# A nanobody against an HNH endonuclease

How can one small protein face suit a surface that is both greasy and charged? This site on an HNH endonuclease from Streptomycetaceae mixes tryptophans and leucines with arginine, lysine, glutamate and exposed backbone. A binder has to cover the hydrocarbon without stranding polar groups away from water.

The target sequence is: MKRPGNVLTAVLAAHGGRCACHGACGKTHTGDDERCNATHSAKNKPLLAAPQTPHASEVQNAAAPLAELRPWCWACWRDALAAERARVSEQRSQELADMQIDLFDIGTDTAA

The starting binder, a 112-residue nanobody, is: EVQLVESGGGLVQAGGSLRLSCVASGITLRYNIVAWYRQPPGNERDWVATITPHSTDYADSVKGRFTVSRDNAKNTLYLQMNSLEPEDTATYYCWDVMRDIWGQGTLVTVSS

The predicted pose of the binder on its target:
Amino acid sequence: MKRPGNVLTAVLAAHGGRCACHGACGKTHTGDDERCNATHSAKNKPLLAAPQTPHASEVQNAAAPLAELRPWCWACWRDALAAERARVSEQRSQELADMQIDLFDIGTDTAA
Amino acid sequence: EVQLVESGGGLVQAGGSLRLSCVASGITLRYNIVAWYRQPPGNERDWVATITPHSTDYADSVKGRFTVSRDNAKNTLYLQMNSLEPEDTATYYCWDVMRDIWGQGTLVTVSS
């Protein structure tokens, strides 16, 4: 079944017209409840319907069900996604480094 | 590097149709959020439409007349504009939301 013709309208109706970011973007928000103050403006600054928790994978974000979508301002979503991608990239690099360390740490008779 | 290049603008009579293209390089449009904006002469840029992996969303002023589509093989976004009115006269831009990159724009002039 196709999604509604305007998913953003459904998300705004369910969650209100204010960006849902509580700091996943890396900023300290000074608004009420430490949440971003950006509001939907259909004229020139529409919010985005995007997952409440960004995934590093574009495919996972695209597959998110309607119920998991929240309103985001463009800046917060961009930065939150970038932060999650950086976290995943660092985790992968650490895992690869740990695997290489295991190969070299098989005994004291192995050259470094 | 990411580039967006709009084309297809020109002079058209009221009631006519025009198709704009936004050719992307350096990104894969299928998984990205791209918006169409327009800047009427002497005015600010106005939101026209956004395509996301989840949906296509339109400003009320163009809903039913404009359609966004994507050709993944050509990595190109289209804006099909029908039933054009003189108030649709503007420079039209595509915008890569995540990277904050704008195209150079293409001028559409609708004569009465």

Residues are numbered sequentially along each chain, not by an antibody scheme. All structures and binding outcomes here are computed, not measured. Each mutant is built on the best design so far, the incumbent, and compared with it.

## Across the three binding loops

Binder Y31, in CDR1, rests against the target's E58 and V59. What does Y31→A do to predicted engagement?

Probably nothing much. Alanine still reaches E58 but leaves V59, which suggests that the ring contributes little. The starting design remains the incumbent.

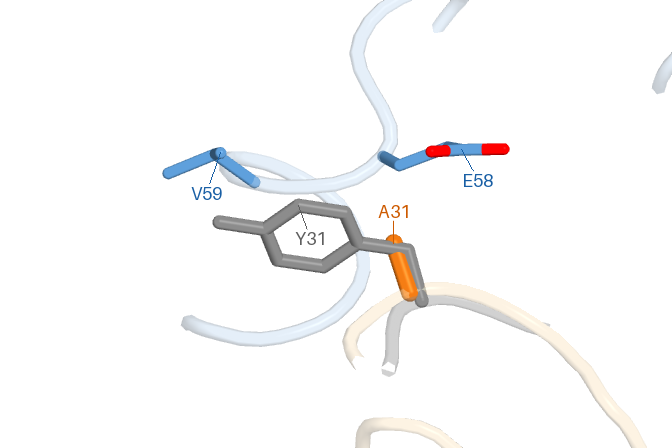
Y31→A is shown beside target E58 and V59, with the old side chain gray, the new one orange and target residues blue. Only one of the repeated predictions is pictured each time, with dashes for its possible hydrogen bonds; the text counts only contacts that most of the models share.

Binder S55, in CDR2, lies against the target's V7. What is the expected effect of S55→N on binding?

Neutral. Asparagine keeps the V7 contact, so a slightly larger polar group seems to fit. The substitution is not kept.

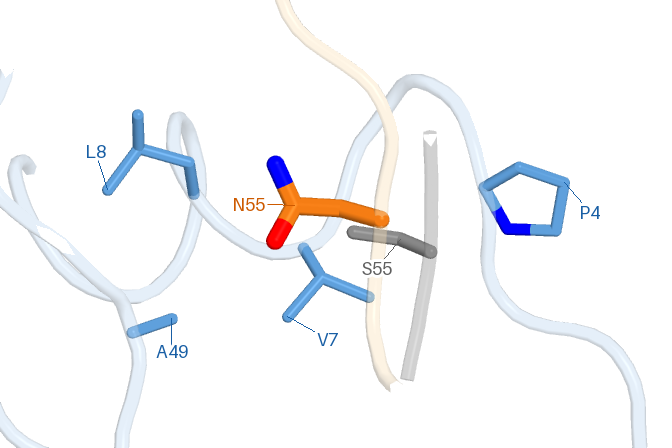
S55→N is shown with target P4, V7, L8 and A49.

Could Y31→N + H54→R + M98→N + R99→N give a tighter hold? Binder Y31 meets target E58 and V59, while H54 touches R3, A62, A64 and L69 and hydrogen-bonds to the backbone of N61 and A62. In CDR3, M98 covers target W77, R78 and L81, and R99 has no steady partner.

No, the predicted hold is looser, and no reliable pose emerges. Arginine near target R3 may be repelled, and asparagine would cover less greasy surface than methionine, but the causes cannot be separated. The incumbent stays.

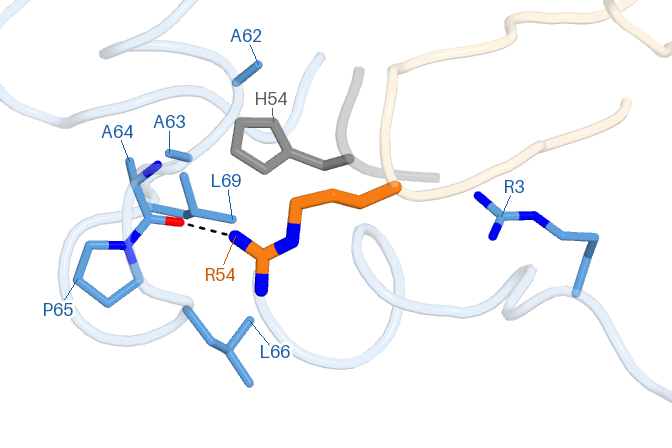
H54→R is shown with target R3, A62, A64 and L69.

How should M98→Y rank against the incumbent, given that the binder's methionine lies on target W77, R78 and L81?

Above it, by prediction. Tyrosine keeps the L81 contact, and its backbone hydrogen-bonds to R78. That bond may reflect a better seating of CDR3 against the target's helix. This mutant becomes the incumbent.

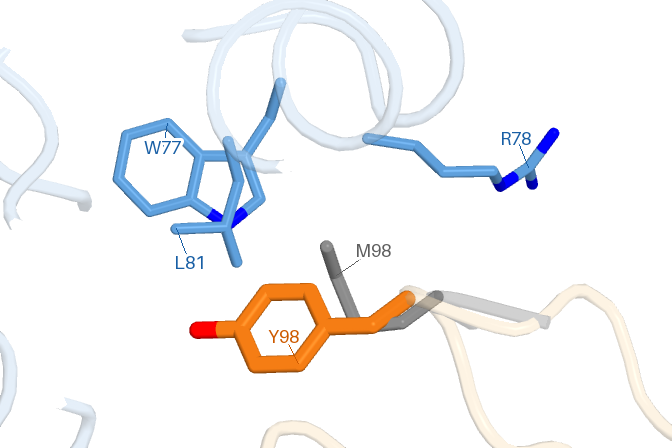
M98→Y is shown with target W77, R78 and L81.

## CDR2 and the target's strands

What follows for engagement from T52→S + H54→M? Binder T52 has no steady contact. H54 now touches target V7, A62, A64 and L69 and hydrogen-bonds to the backbone of N61.

Probably stronger engagement. S52 grazes target L48, while M54 settles against L48, A50, P51, N61 and W77 and bonds through its backbone to R3. Binder W47 loses target A42, and binder R99 is no longer near the like charge of target R85. Flexible, nonpolar methionine plausibly suits this largely hydrophobic pocket, though its share is not isolated. Both substitutions carry forward.

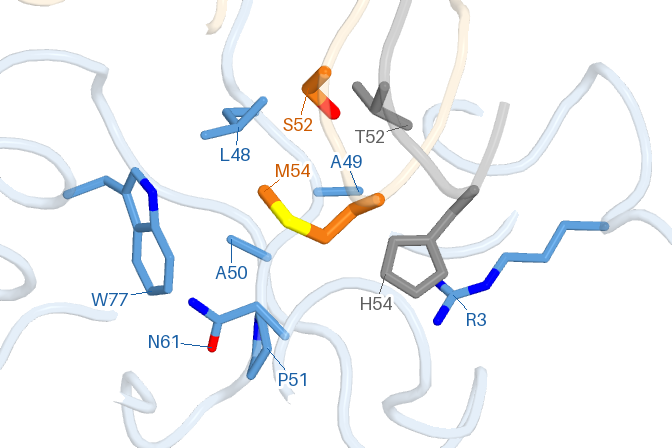
H54→M and T52→S are shown with target R3, L48, A50, P51, N61 and W77.

Binder I33 and S52 touch target L48, the latter only faintly. D57 lies on target L8 and hydrogen-bonds to its backbone, and V97 meets W74. What is the expected effect of I33→Y + S52→I + D57→A + V97→Y?

Strongly negative, with no dependable pose. The bulkier side chains may crowd the interface, and alanine cannot make aspartate's hydrogen bond. None is kept.

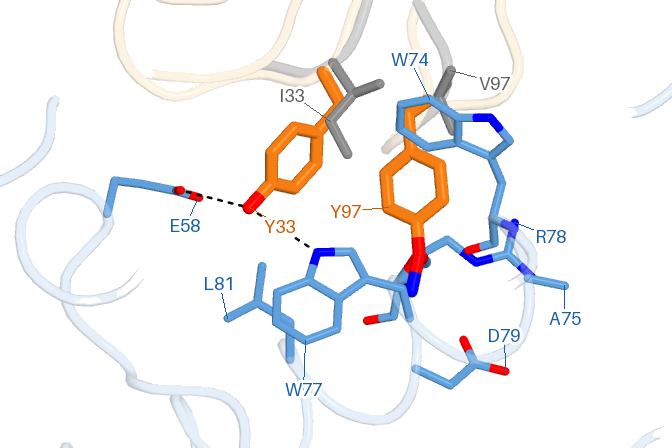
V97→Y and I33→Y are shown with target E58, W74, W77 and R78.

Could M54→V + R99→N tighten the hold? Binder M54 occupies the pocket around target L48, P51 and W77, while R99 lacks a steady contact.

No, the modelled hold is much looser. V54 touches only target L69, and N99 finds no partner. Short, branched valine probably cannot reach into the pocket, although an effect from position 99 is not excluded. The incumbent stays.

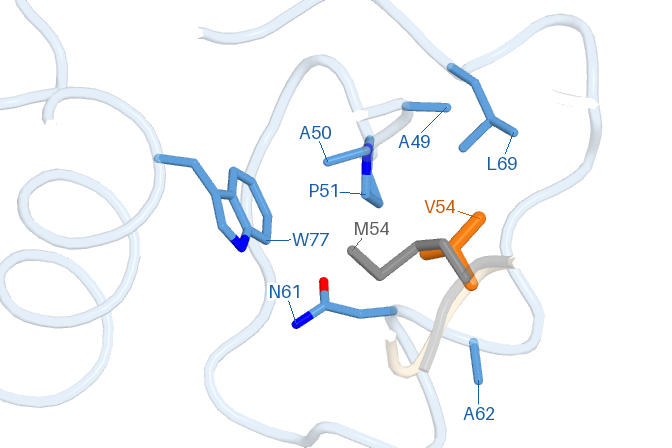
M54→V is shown with target A50, P51, N61, L69 and W77.

Where should S52→R + P53→S + V97→T + Y98→R rank? Binder S52 brushes target L48, P53 brushes E58 and A62, and V97 meets W74. In this incumbent, Y98 hydrogen-bonds to target E58 and lies on R78 and L81.

Far below the incumbent in predicted binding, and without a settled pose. Arginine at 98 would bring positive charge near target R78, and losing proline may loosen CDR2. These remain guesses, and the mutant is dropped.

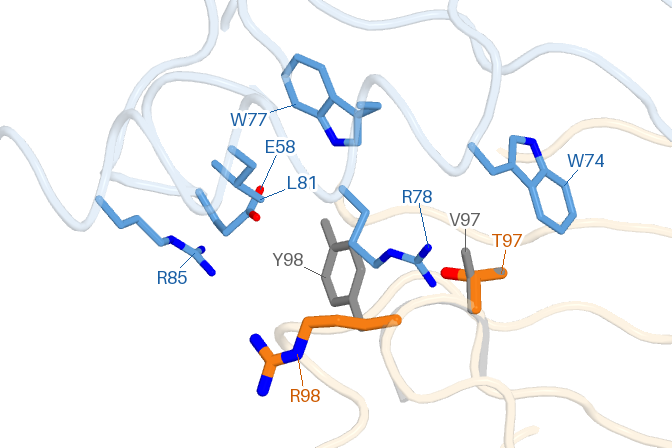
Y98→R and V97→T are laid onto the incumbent's pose, near target E58, W74, R78 and L81.

Binder S55 touches target V7, and D57 bonds to the backbone of L8. What does S55→M + D57→F mean for engagement?

Probably much weaker engagement, and the pose becomes uncertain. Greasy side chains might seem a match for valine and leucine, but phenylalanine cannot replace the hydrogen bond, and both newcomers need more room. Neither is kept.

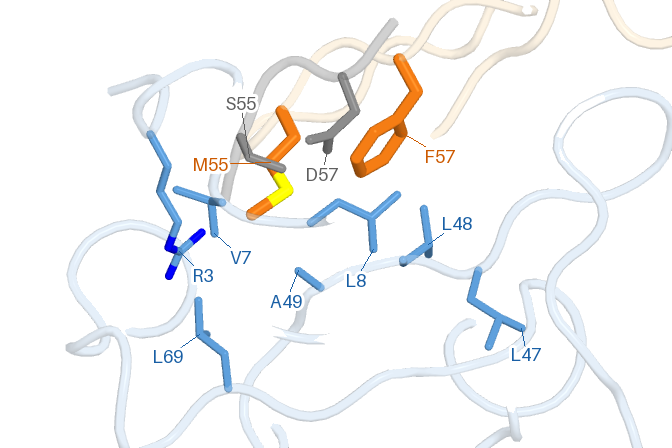
D57→F and S55→M are shown with target V7, L8, L48 and A49.

Binder T50 lies against target W74, while P53 makes glancing contact with E58 and A62. What effect is expected from T50→V + P53→R?

A strongly negative one, with no trustworthy pose. Arginine could in principle pair with E58, but any such gain may be outweighed by losing proline's rigidity or threonine's hydroxyl. The incumbent stays.

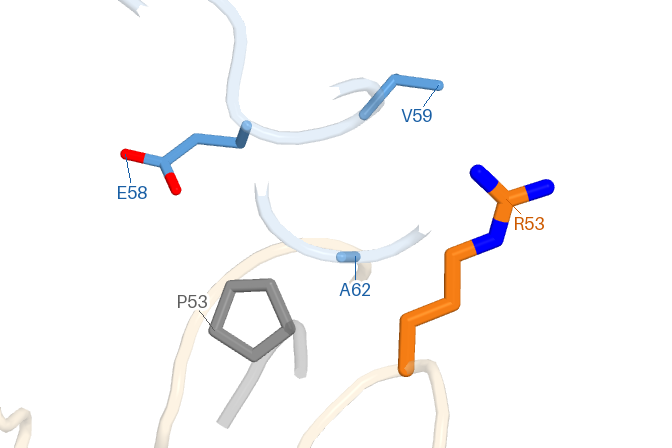
P53→R is shown with target E58, V59 and A62.

Could S55→K alone, replacing the binder serine beside target V7, give a tighter hold?

No, a far looser one is predicted, and the binder finds no clear placement. Asparagine was tolerated here in the starting design, so lysine's length or charge is the likely difficulty among these nonpolar neighbours. Serine stays.

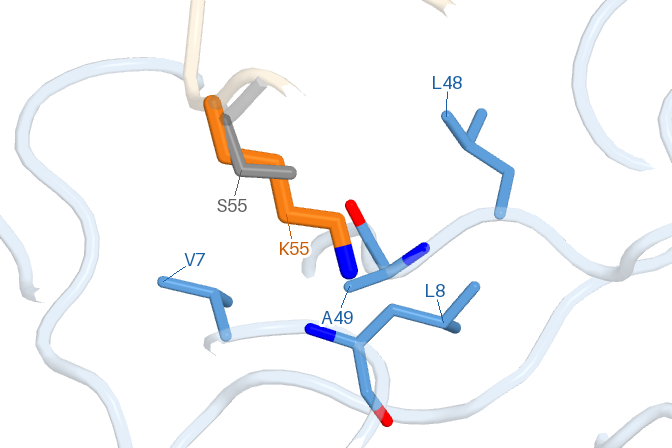
S55→K is laid onto the incumbent's pose, near target V7, L8, L48 and A49.

## CDR3 and the target's helices

How should D57→G + Y98→M rank? Binder D57 bonds to the backbone of target L8, while Y98 bonds to E58 and covers R78 and L81.

Far below the incumbent, by prediction, with the pose unresolved. Methionine at 98 was compatible with the starting pose, so suspicion falls more on glycine, which removes the bond to L8 and adds flexibility. The mutant is set aside.

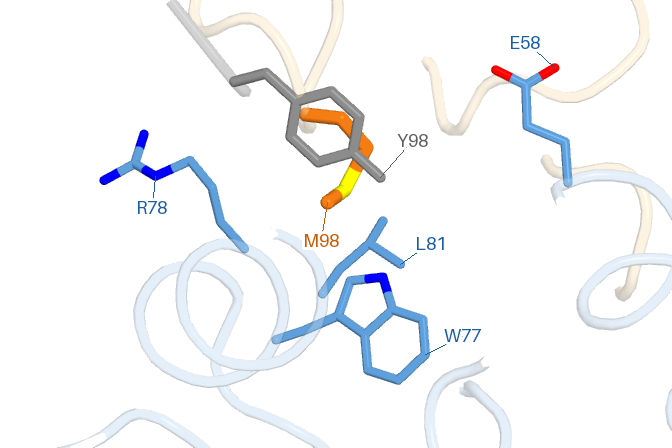
Y98→M is shown with target E58, W77, R78 and L81.

What does Y31→A + I33→V + V97→P + Y98→D do to engagement? Binder Y31 touches target E58 and V59, I33 meets L48, V97 meets W74, and Y98 spans E58, R78 and L81.

Probably strengthens it. A31 and V33 only skim target E58 and L48 respectively, P97 lies on W74, and D98 lies on R78. Binder W47 regains target A42 and D57 adds a bond to the backbone of V7, while M54 loses its bond to R3.

Proline may stiffen CDR3, and aspartate may suit the nearby positive charge, though it forms no modelled salt bridge. Y31→A was neutral alone in the starting design, and the others are not isolated. All four carry forward.

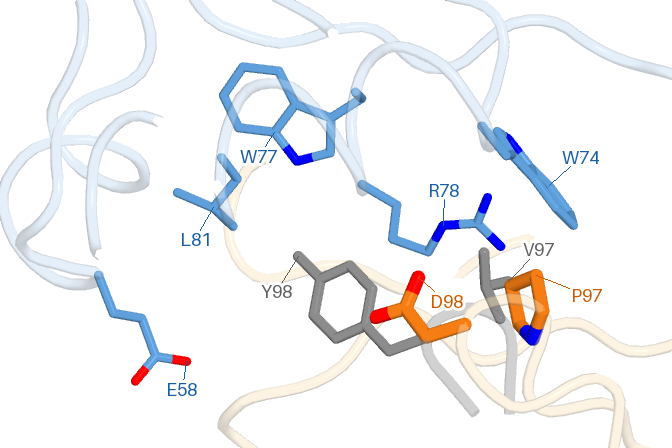
Y98→D and V97→P are shown with target E58, W74, R78 and L81.

## From the N-terminal segment to W74

Binder D57 now hydrogen-bonds to the backbone of target V7 and L8. What is the expected effect of D57→R?

Strongly negative, and no credible pose remains. Aspartate can accept hydrogen bonds from backbone NH groups, as often happens at the start of a helix. Arginine's longer, positive side chain cannot, which probably explains the loss. Aspartate stays.

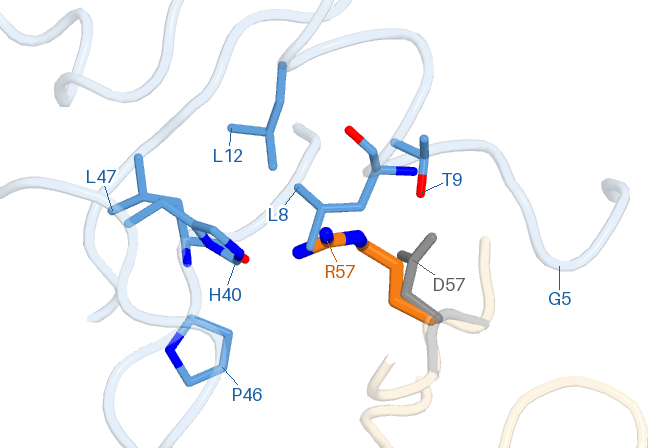
D57→R is laid onto the incumbent's pose, near target G5, L8, T9 and P46.

Binder S52 has only a faint contact with target L48. Could S52→A tighten the hold?

No, the predicted hold is much looser. Alanine still grazes L48, and binder W47 loses target A42, but these contacts hardly explain so large a drop. The hydroxyl, shared by the original threonine, may help shape CDR2. Serine is retained.

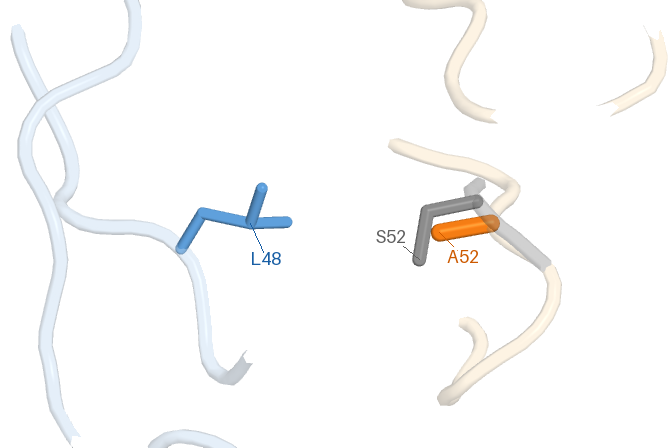
S52→A is shown beside target L48.

Where should Y58→R rank, given that this binder tyrosine rests on target G5?

Below the incumbent in predicted binding. Arginine barely reaches G5. Binder D46 gains packing against target K43, but W47 loses A42 and D57 loses its bond to V7. A flat ring may sit better against glycine and help position its neighbours, so tyrosine stays.

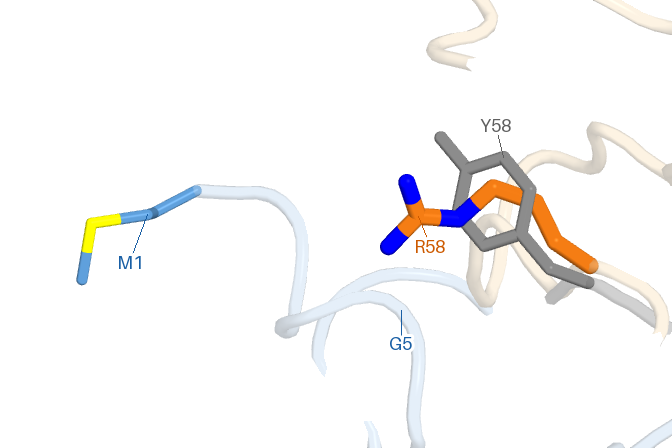
Y58→R is shown with target M1 and G5.

What follows from T50→I + S52→G + D57→N + D98→G? Binder T50 meets target W74, S52 skims L48, D57 bonds to the backbone of V7 and L8, and D98 lies on R78.

Probably far weaker engagement, with no well-defined pose. The mutant removes hydroxyls and negative charges while adding flexible glycines, so no single cause can be named. The incumbent stays.

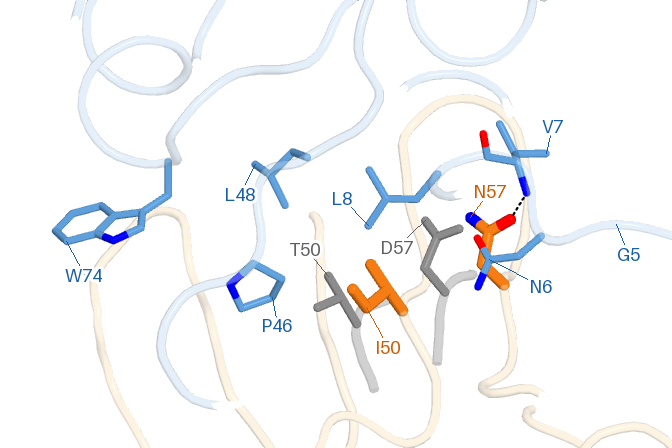
D57→N and T50→I are shown with target V7, L8, L48 and W74.

Binder W95, at the base of CDR3, lies against target W74. What is the expected effect of W95→F?

Positive. Phenylalanine keeps the W74 contact, and binder Y37 now reaches that ring as T50 leaves it. M54 regains its bond to target R3, while D57 loses its bond to V7. The smaller aromatic may let the framework settle around W74. This mutant becomes the incumbent.

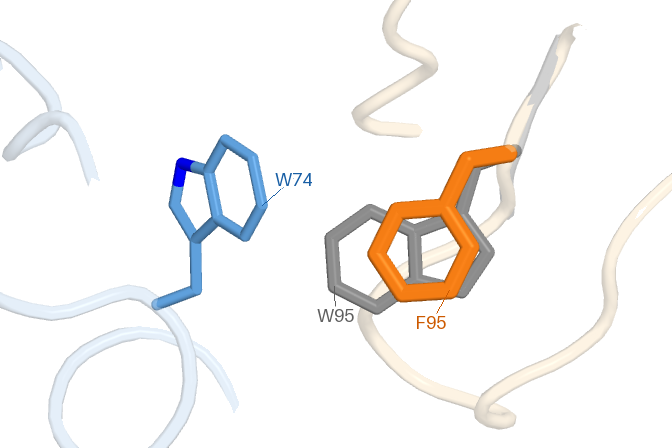
W95→F is shown beside target W74.

Could S55→Y, at the binder's contact with target V7, give a tighter hold?

No, the modelled hold is much looser. Tyrosine touches target V7, L48 and A49 and bonds to the backbone of A49, while binder M54 gains A62 and D57 gains N6. However, binder Y37 loses its packing and hydrogen bond with target N44, and W47 loses A42. The ring seems to win local contacts by shifting the framework out of place. Serine stays.

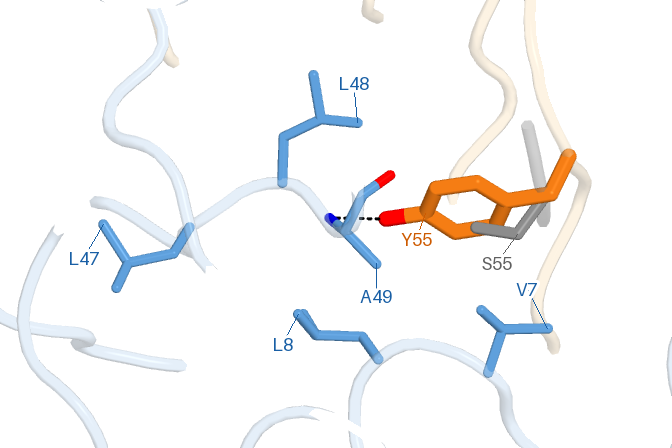
S55→Y is shown with target V7, L8, L48 and A49.

## The whole interface

The best design overall is the W95→F mutant, with a confidently modelled interface and predicted binding far better than the start's. It carries Y31→A + I33→V + T52→S + H54→M + W95→F + V97→P + M98→D.

Its sequence is: EVQLVESGGGLVQAGGSLRLSCVASGITLRANVVAWYRQPPGNERDWVATISPMSTDYADSVKGRFTVSRDNAKNTLYLQMNSLEPEDTATYYCFDPDRDIWGQGTLVTVSS

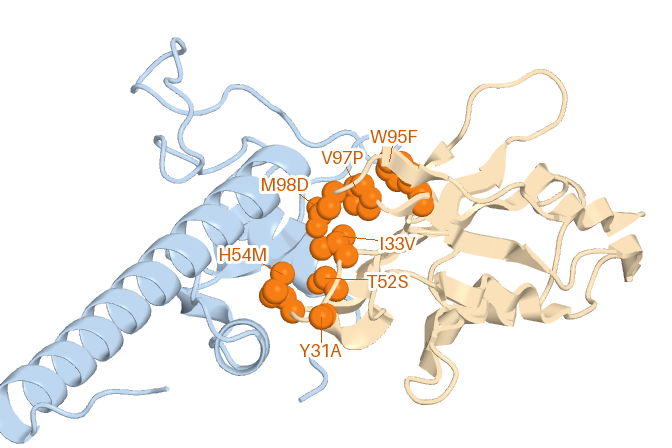
The final complex is shown with the target pale blue, the binder pale orange and side chains that differ from the start as orange spheres.

What does this target want from a binder? The predictions favor a long, flexible, nonpolar side chain at binder position 54, where methionine reaches target L48, A50, P51 and W77. Around target W74 they favor compact hydrophobic packing from binder A35, Y37, F95 and P97, with phenylalanine preferred to tryptophan at 95.

On the polar side, they favor aspartate at binder position 57, bonded to the backbone of target L8. Every mutant replacing it fares far worse, though only arginine is tested alone. Position 98 accommodates several kinds of side chain, with aspartate beside target R78 in the best design. The binder's framework also takes part: Y37 bonds to target N44, D46 forms a salt bridge with K43, and W47 lies along A42, N44 and P46.

Within CDR2, the predictions favor a small hydroxyl-bearing residue at 52, a small polar one at 55 and tyrosine at 58. They disfavor alanine at 52, lysine or tyrosine at 55, arginine at 57 or 58, and added bulk that gains local contacts at the framework's expense.